Shaping a helical minibinder against janus-A

This site on Sex-regulated protein janus-A, from Neoptera, poses a problem of mixed chemistry. A helical stretch rich in nonpolar side chains lies beside strands and loops bearing both acids and bases. A binder must cover the first while accommodating the second, where every charge removed from water needs a new partner.

Target sequence: MFIKRILNNSFRNLSNLIKMSIDARLDAVPLVEIDSGIFKYVLIKVYGKEDSDGKESQKSIVRGFLRAEWHADIYEEVSTSIRALGLDCECLGGGRIEHKKNEKRIKVYGYSQGYGKADHEEAKKILLTKYRNYEIECSDEGY

Starting binder, 75 residues: EEDLSTYAQAEKNYMAKLETLIKLLKEFLARKDISEEERKQAEKLLKQTKKDYKNVIKSHRKRQKKKKAKAKLKS

This is the structural model for those sequences.
Amino acid sequence: MFIKRILNNSFRNLSNLIKMSIDARLDAVPLVEIDSGIFKYVLIKVYGKEDSDGKESQKSIVRGFLRAEWHADIYEEVSTSIRALGLDCECLGGGRIEHKKNEKRIKVYGYSQGYGKADHEEAKKILLTKYRNYEIECSDEGY
Amino acid sequence: EEDLSTYAQAEKNYMAKLETLIKLLKEFLARKDISEEERKQAEKLLKQTKKDYKNVIKSHRKRQKKKKAKAKLKS
Repeated sequence: MFIKRILNNSFRNLSNLIKMSIDARLDAVPLVEIDSGIFKYVLIKVYGKEDSDGKESQKSIVRGFLRAEWHADIYEEVSTSIRALGLDCECLGGGRIEHKKNEKRIKVYGYSQGYGKADHEEAKKILLTKYRNYEIECSDEGY
Repeated sequence: EEDLSTYAQAEKNYMAKLETLIKLLKEFLARKDISEEERKQAEKLLKQTKKDYKNVIKSHRKRQKKKKAKAKLKS
């Protein structure tokens, strides 16, 4: 009678370590990065690449910068950083943010001609994870 | 409260997770009951994890230098 090797435990532990790696990389991507003032924003879905068995690790993030002339400038910069972490991503649309830091107010509105209109209510939920005590308004109007 | 501060905290959290993962991968590789395939996969993951750790340390140090320099200019 052979003493059973602990192969199942070793393989199960390796799978957990692989999952830890994917989750750590995904967690390293902040949910929100925006400036103050009025600027274009994009909503981005970020994916883990590992575990095609139906266990998908993903999250949506909000990005918007005063320095960006186009929505594509934001997405190209952010997607480059995300792919450098071994993750993938997709732009879910864009718009504009007015961030009045002194008043603790944010307005999310407009659309991207190239990427379409982002789901501003989803962007609001994500913004609230960082700006908990802010008043955040969504509008389907404007540009 | 700047966006730079938010990134710095995220980088610290990420560094801590990578340190833990490196320790666990080394412990896994020290086991004598793992297959050759499992060993190769874990070694590849460990090499990548160490590389990512070095990169995030560099990013964190650059961010802290930028934050410190900005604070000096305001004084």

Every structure and outcome here is computed, and nothing about binding has been measured. The binder meets the target with two helices. Each variant is made from, and compared with, the current lead, initially the starting design.

1. Changing threonine 6 to serine, lysine 17 to isoleucine and leucine 21 to isoleucine makes the modelled interface deteriorate sharply. In the current lead's first helix, Thr6 has no steady partner, Lys17 forms a salt bridge with target Asp27, and Leu21 rests against target Leu17, Met20 and Ser21. The variant cannot be placed reliably. Isoleucine branches next to the backbone and may fit this helix poorly, but no single replacement can be blamed.

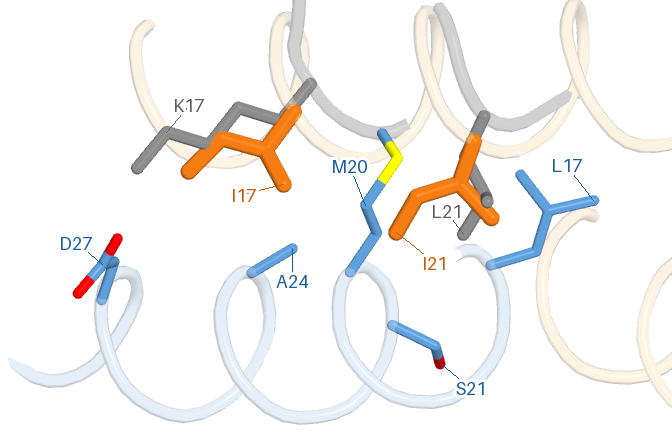
Lysine 17 and leucine 21 to isoleucine, overlaid on the earlier pose near target Leu17, Met20 and Asp27, with old side chains gray, new ones orange and target residues blue. Here and below, any dashes link polar atoms that lie close in one sampled model; the text counts only contacts that most of the models share.

2. With aspartate 3 to asparagine, the modelled interface is essentially unchanged. The neutral amide, early in the first helix, removes a like-charge encounter with target Asp35 but only grazes target Lys130. Binder Leu24 also loses contact with target Met20, perhaps offsetting any relief. The replacement is not kept.

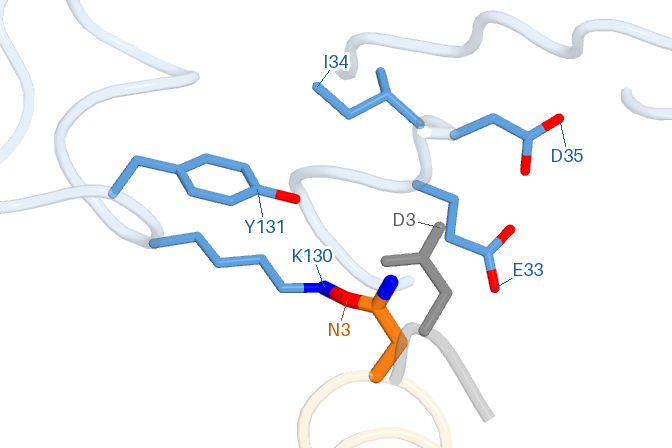
Aspartate 3 to asparagine, near target Asp35 and Lys130.

3. Leucine 45 to phenylalanine and aspartate 52 to proline together bring a large deterioration in the modelled interface. In the binder's second helix, Leu45 lies against target Ile18 and Asp52 pairs with target Arg25. The variant has no dependable pose. Proline removes the charge and tends to break helices, while the larger ring may crowd its neighbours; either could be responsible.

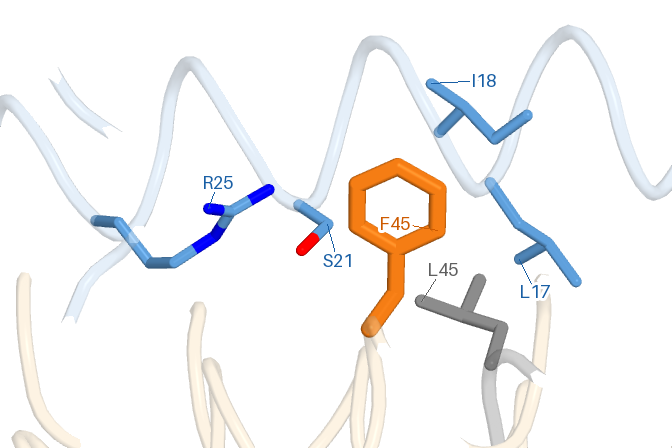
Leucine 45 to phenylalanine, near target Leu17, Ile18 and Ser21.

4. Tyrosine 7 to arginine, arginine 31 to glutamine and glutamate 43 to lysine improve the modelled interface, and all three enter the current lead. Where binder Tyr7 leans on target Pro30 and Glu33, Arg7 makes a salt bridge to Glu33 and a hydrogen bond to target Ser81, despite the nearby positive charge of target Arg63. Binder Ala10 also gains contact with Pro30. The binder's loop residue Gln31 only brushes target Arg12, and its Lys43 has no steady partner, so the new ion pair is the likeliest cause, though it is not tested alone.

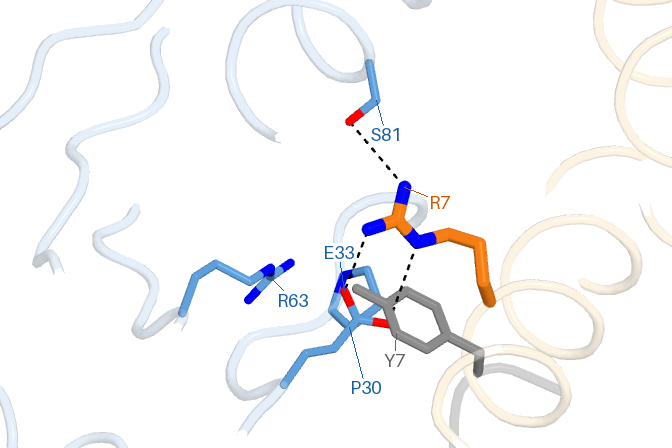
Tyrosine 7 to arginine, among target Pro30, Glu33, Arg63 and Ser81.

5. On changing tyrosine 14 to isoleucine, the modelled interface deteriorates. The ring, in the first helix, spans target Ala24, Arg25, Ala28 and Leu85, whereas isoleucine meets target Asp27 and Ala28. The pose shifts: binder Leu45 gains target Ser21, but binder Thr6 and Ala10 leave target Pro30. The broad ring appears to help seat the helix.

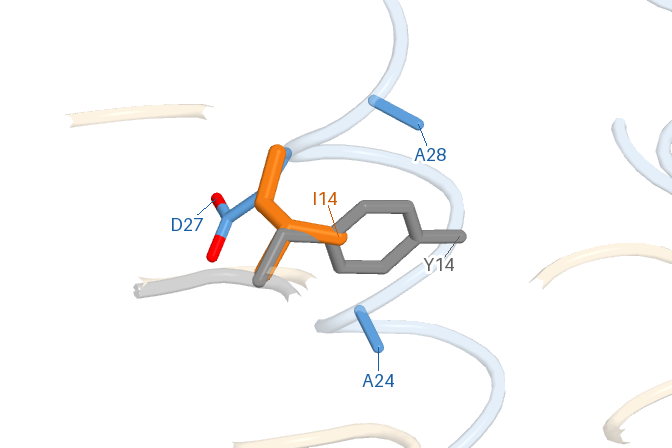
Tyrosine 14 to isoleucine near target Ala24, Asp27 and Ala28, with the old binder overlaid on the new pose.

6. Glutamine 41 to histidine leaves the modelled interface much as it is. This second-helix position keeps its contact with target Leu14 and adds target Ile18. A polar ring may gain little against these hydrocarbon side chains, and the current lead retains glutamine.

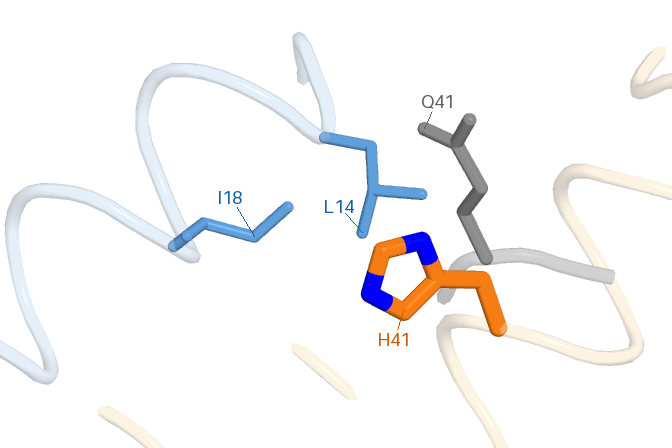
Glutamine 41 to histidine, beside target Leu14 and Ile18.

7. The change of glutamine 9 to glutamate improves the modelled interface and is carried forward. Neither side chain touches the target steadily, so contacts do not explain the gain. An effect on the first helix's stability or the binder's overall charge is possible.

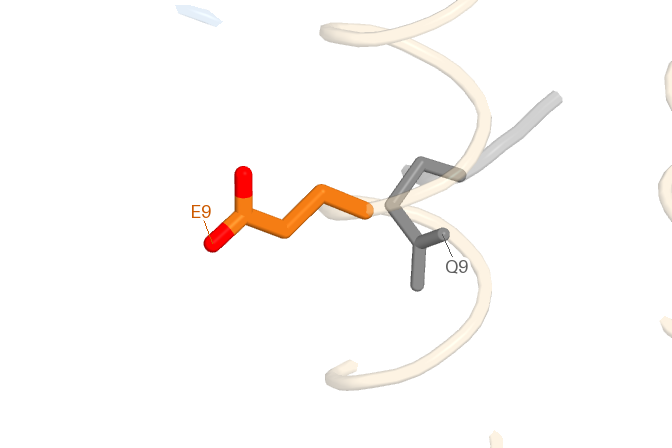
Glutamine 9 to glutamate, with no target residue close enough to draw.

8. With lysine 17 to asparagine, the modelled interface improves, and the variant becomes the current lead. Binder Lys17 lies on target Ala24 and pairs with target Asp27, while the shorter asparagine scarcely reaches either. The contacts offer no clear reason, although an exposed salt bridge can be worth little once the costs of shedding water and ordering a lysine are paid.

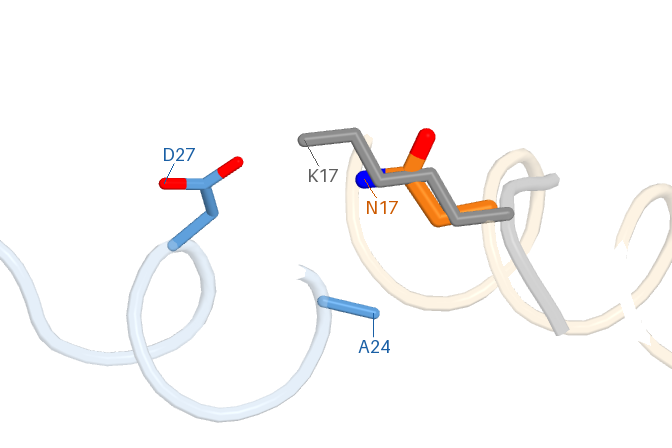
Lysine 17 to asparagine, near target Ala24 and Asp27.

9. Tyrosine 14 to leucine, leucine 24 to tryptophan and alanine 42 to methionine cause the modelled interface to deteriorate severely, leaving no trustworthy pose. In the current lead, Leu24 nestles among target Phe11, Leu17 and Met20, and Ala42 skims target Leu14. Loss of the binder's Tyr14 ring is a plausible cause given variant 5, but the two bulkier side chains may also contribute.

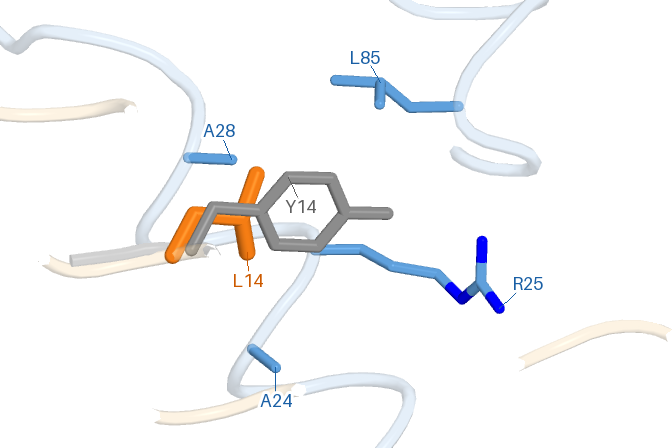
Tyrosine 14 to leucine, overlaid on the earlier pose near target Ala24, Arg25, Ala28 and Leu85.

10. After glutamate 38 to methionine, the modelled interface deteriorates greatly. Glu38, in the binder's second helix, lies against target Leu14, but methionine meets target Ala24 in a shifted pose. Binder Arg7, Leu24 and Phe28 lose their packing against target Glu33, Phe11 and Arg12, respectively. Extra nonpolar surface here may encourage a different, poorer seating.

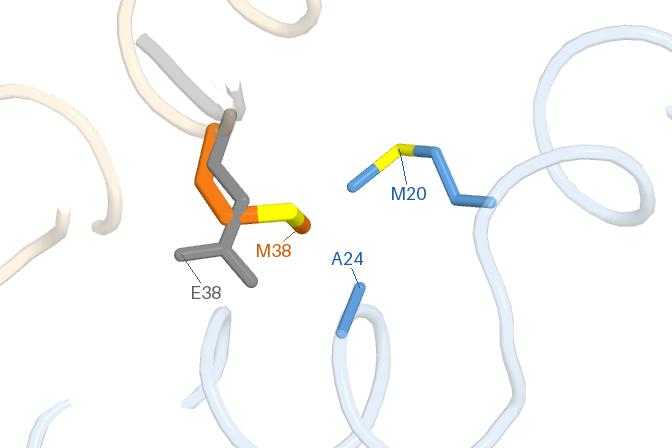
Glutamate 38 to methionine near target Met20 and Ala24, with the old binder overlaid on the new pose.

11. Alanine 10 to arginine makes the modelled interface deteriorate. Both residues touch target Pro30, but with arginine, binder Thr6 loses Pro30 and its hydrogen bond to target Lys130, and binder Arg7 no longer lies against target Glu33. A long cation one turn from Arg7 may crowd or repel its neighbours.

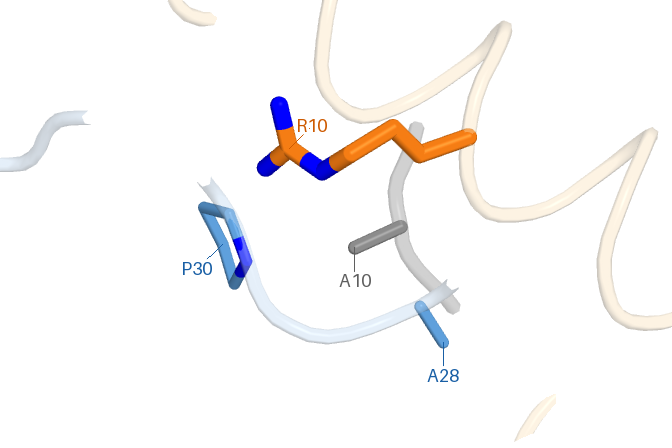
Alanine 10 to arginine, beside target Ala28 and Pro30.

12. When aspartate 3 to asparagine accompanies serine 5 to glutamate, the modelled interface improves, and both join the current lead. Binder position 3 trades a salt bridge with target Lys130 for contact with target Glu33 and a hydrogen bond to the backbone of target Ile34. Binder Glu5 has no steady partner, but binder Glu2 now pairs with target Lys101 and meets target Tyr131. Since Asn3 alone makes no difference in variant 2, the gain may depend on Glu5 or on the replacements adopted in between.

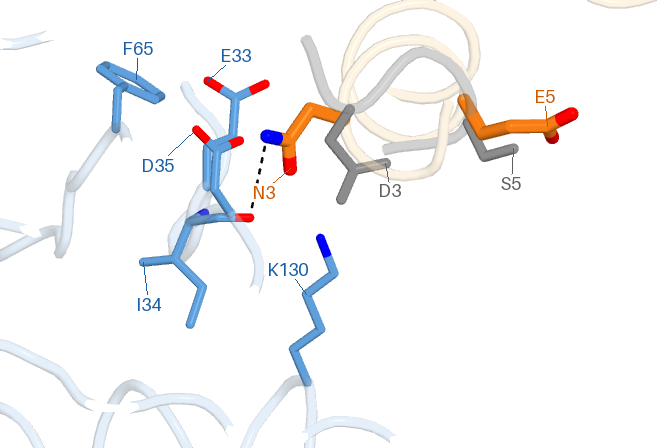
Aspartate 3 to asparagine and serine 5 to glutamate, with target Glu33, Ile34 and Lys130.

13. With leucine 24 to tyrosine, the modelled interface holds level. The ring keeps the contacts with target Phe11, Leu17 and Met20 and reaches target Leu7. This first-helix position seems to tolerate the extra bulk without profiting from it, and leucine stays.

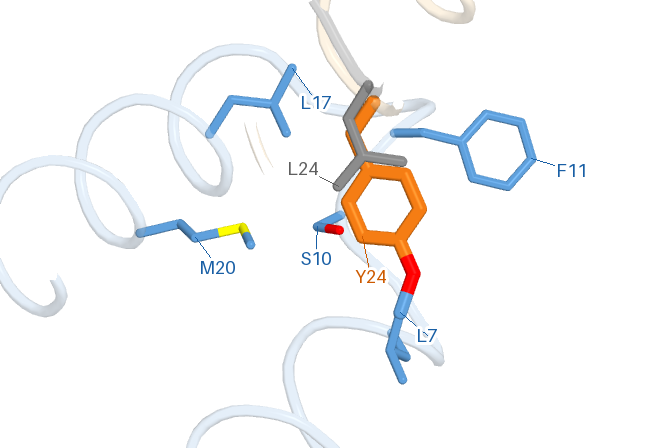
Leucine 24 to tyrosine, among target Leu7, Phe11, Leu17 and Met20.

14. Threonine 6 to serine, threonine 20 to isoleucine and leucine 21 to isoleucine produce a steep deterioration in the modelled interface, with no reliable placement. In the current lead, Thr6 engages target Pro30 and Lys130, Thr20 grazes target Met20, and Leu21 lies on target Leu17 and Ser21. Binder Ser6 and Ile21 also occur in variant 1, which casts suspicion on them without separating their effects.

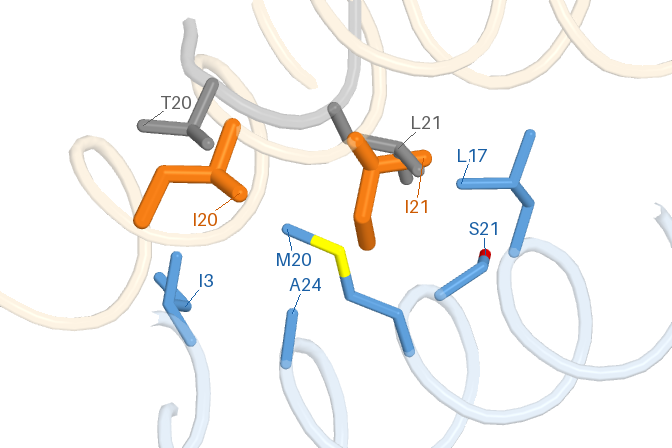
Threonine 20 and leucine 21 to isoleucine, overlaid on the earlier pose near target Leu17, Met20 and Ser21.

15. Combining arginine 7 to alanine, tyrosine 14 to methionine and glutamate 27 to phenylalanine makes the modelled interface deteriorate drastically. No convincing pose remains. Binder Glu27 hardly reaches target Phe11, so the likelier cause is losing both the salt bridge to target Glu33 and the binder's ring at position 14.

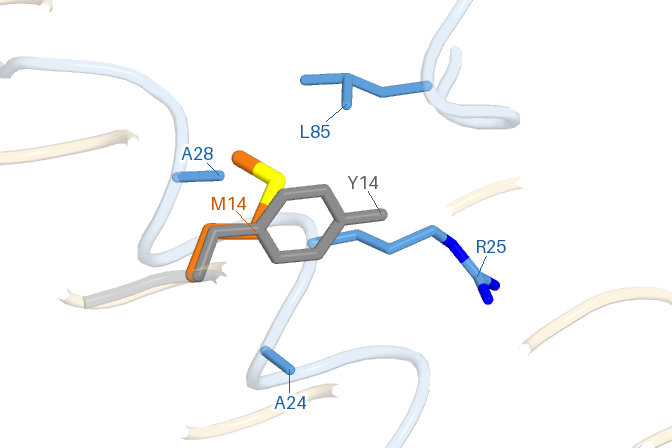
Tyrosine 14 to methionine, overlaid on the earlier pose near target Ala24, Arg25, Ala28 and Leu85.

16. With arginine 7 to asparagine alone, the modelled interface deteriorates sharply. Asparagine forms a hydrogen bond to target Glu33 but gives up the salt bridge and the packing against target Pro30 and Glu33. Arginine's reach and charge apparently outweigh any repulsion from target Arg63.

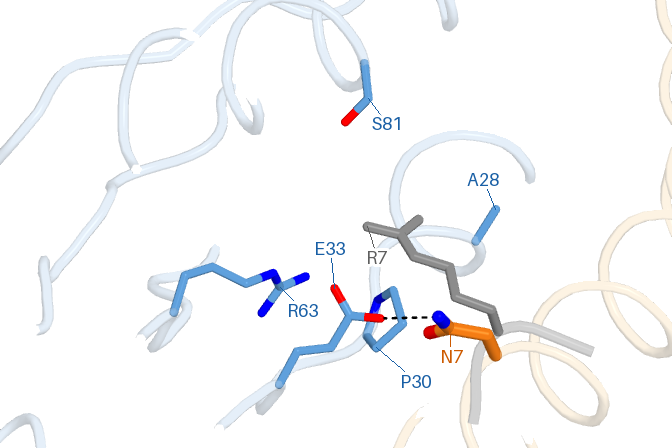
Arginine 7 to asparagine, near target Pro30, Glu33 and Arg63.

The best design is variant 12, whose modelled interface is confidently predicted and greatly improved over the start. It carries Asn3, Glu5, Arg7, Glu9, Asn17, Gln31 and Lys43.

Final binder: EENLETRAEAEKNYMANLETLIKLLKEFLAQKDISEEERKQAKKLLKQTKKDYKNVIKSHRKRQKKKKAKAKLKS

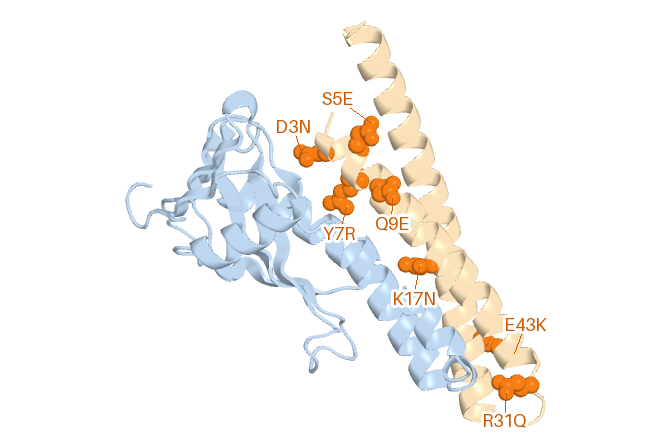
The final complex, with the target pale blue, the binder pale orange and side chains that differ from the start as orange spheres.

At the charged end of the site, the predictions favor a long cation at binder position 7 against target Glu33, with a small residue at position 10 over target Pro30. The best model also sets binder Glu2 against target Lys101 and Lys130, with hydrogen bonds from binder Asn3 and Thr6. In the middle, an aromatic ring at binder position 14 is favored across target Ala24, Arg25, Ala28 and Leu85. At the nonpolar end, binder Leu21, Leu24, Leu25, Phe28 and Leu45 cover the surface around target Leu14, Leu17 and Ile18. Binder Glu9 and Asn17 are preferred for reasons the contacts do not reveal.

The predictions disfavor a short neutral residue at binder position 7, arginine at 10, an aliphatic side chain at 14 and methionine at 38. Serine at 6, isoleucine at 21 and proline at 52 are suspect, though each appears only in combination with other replacements.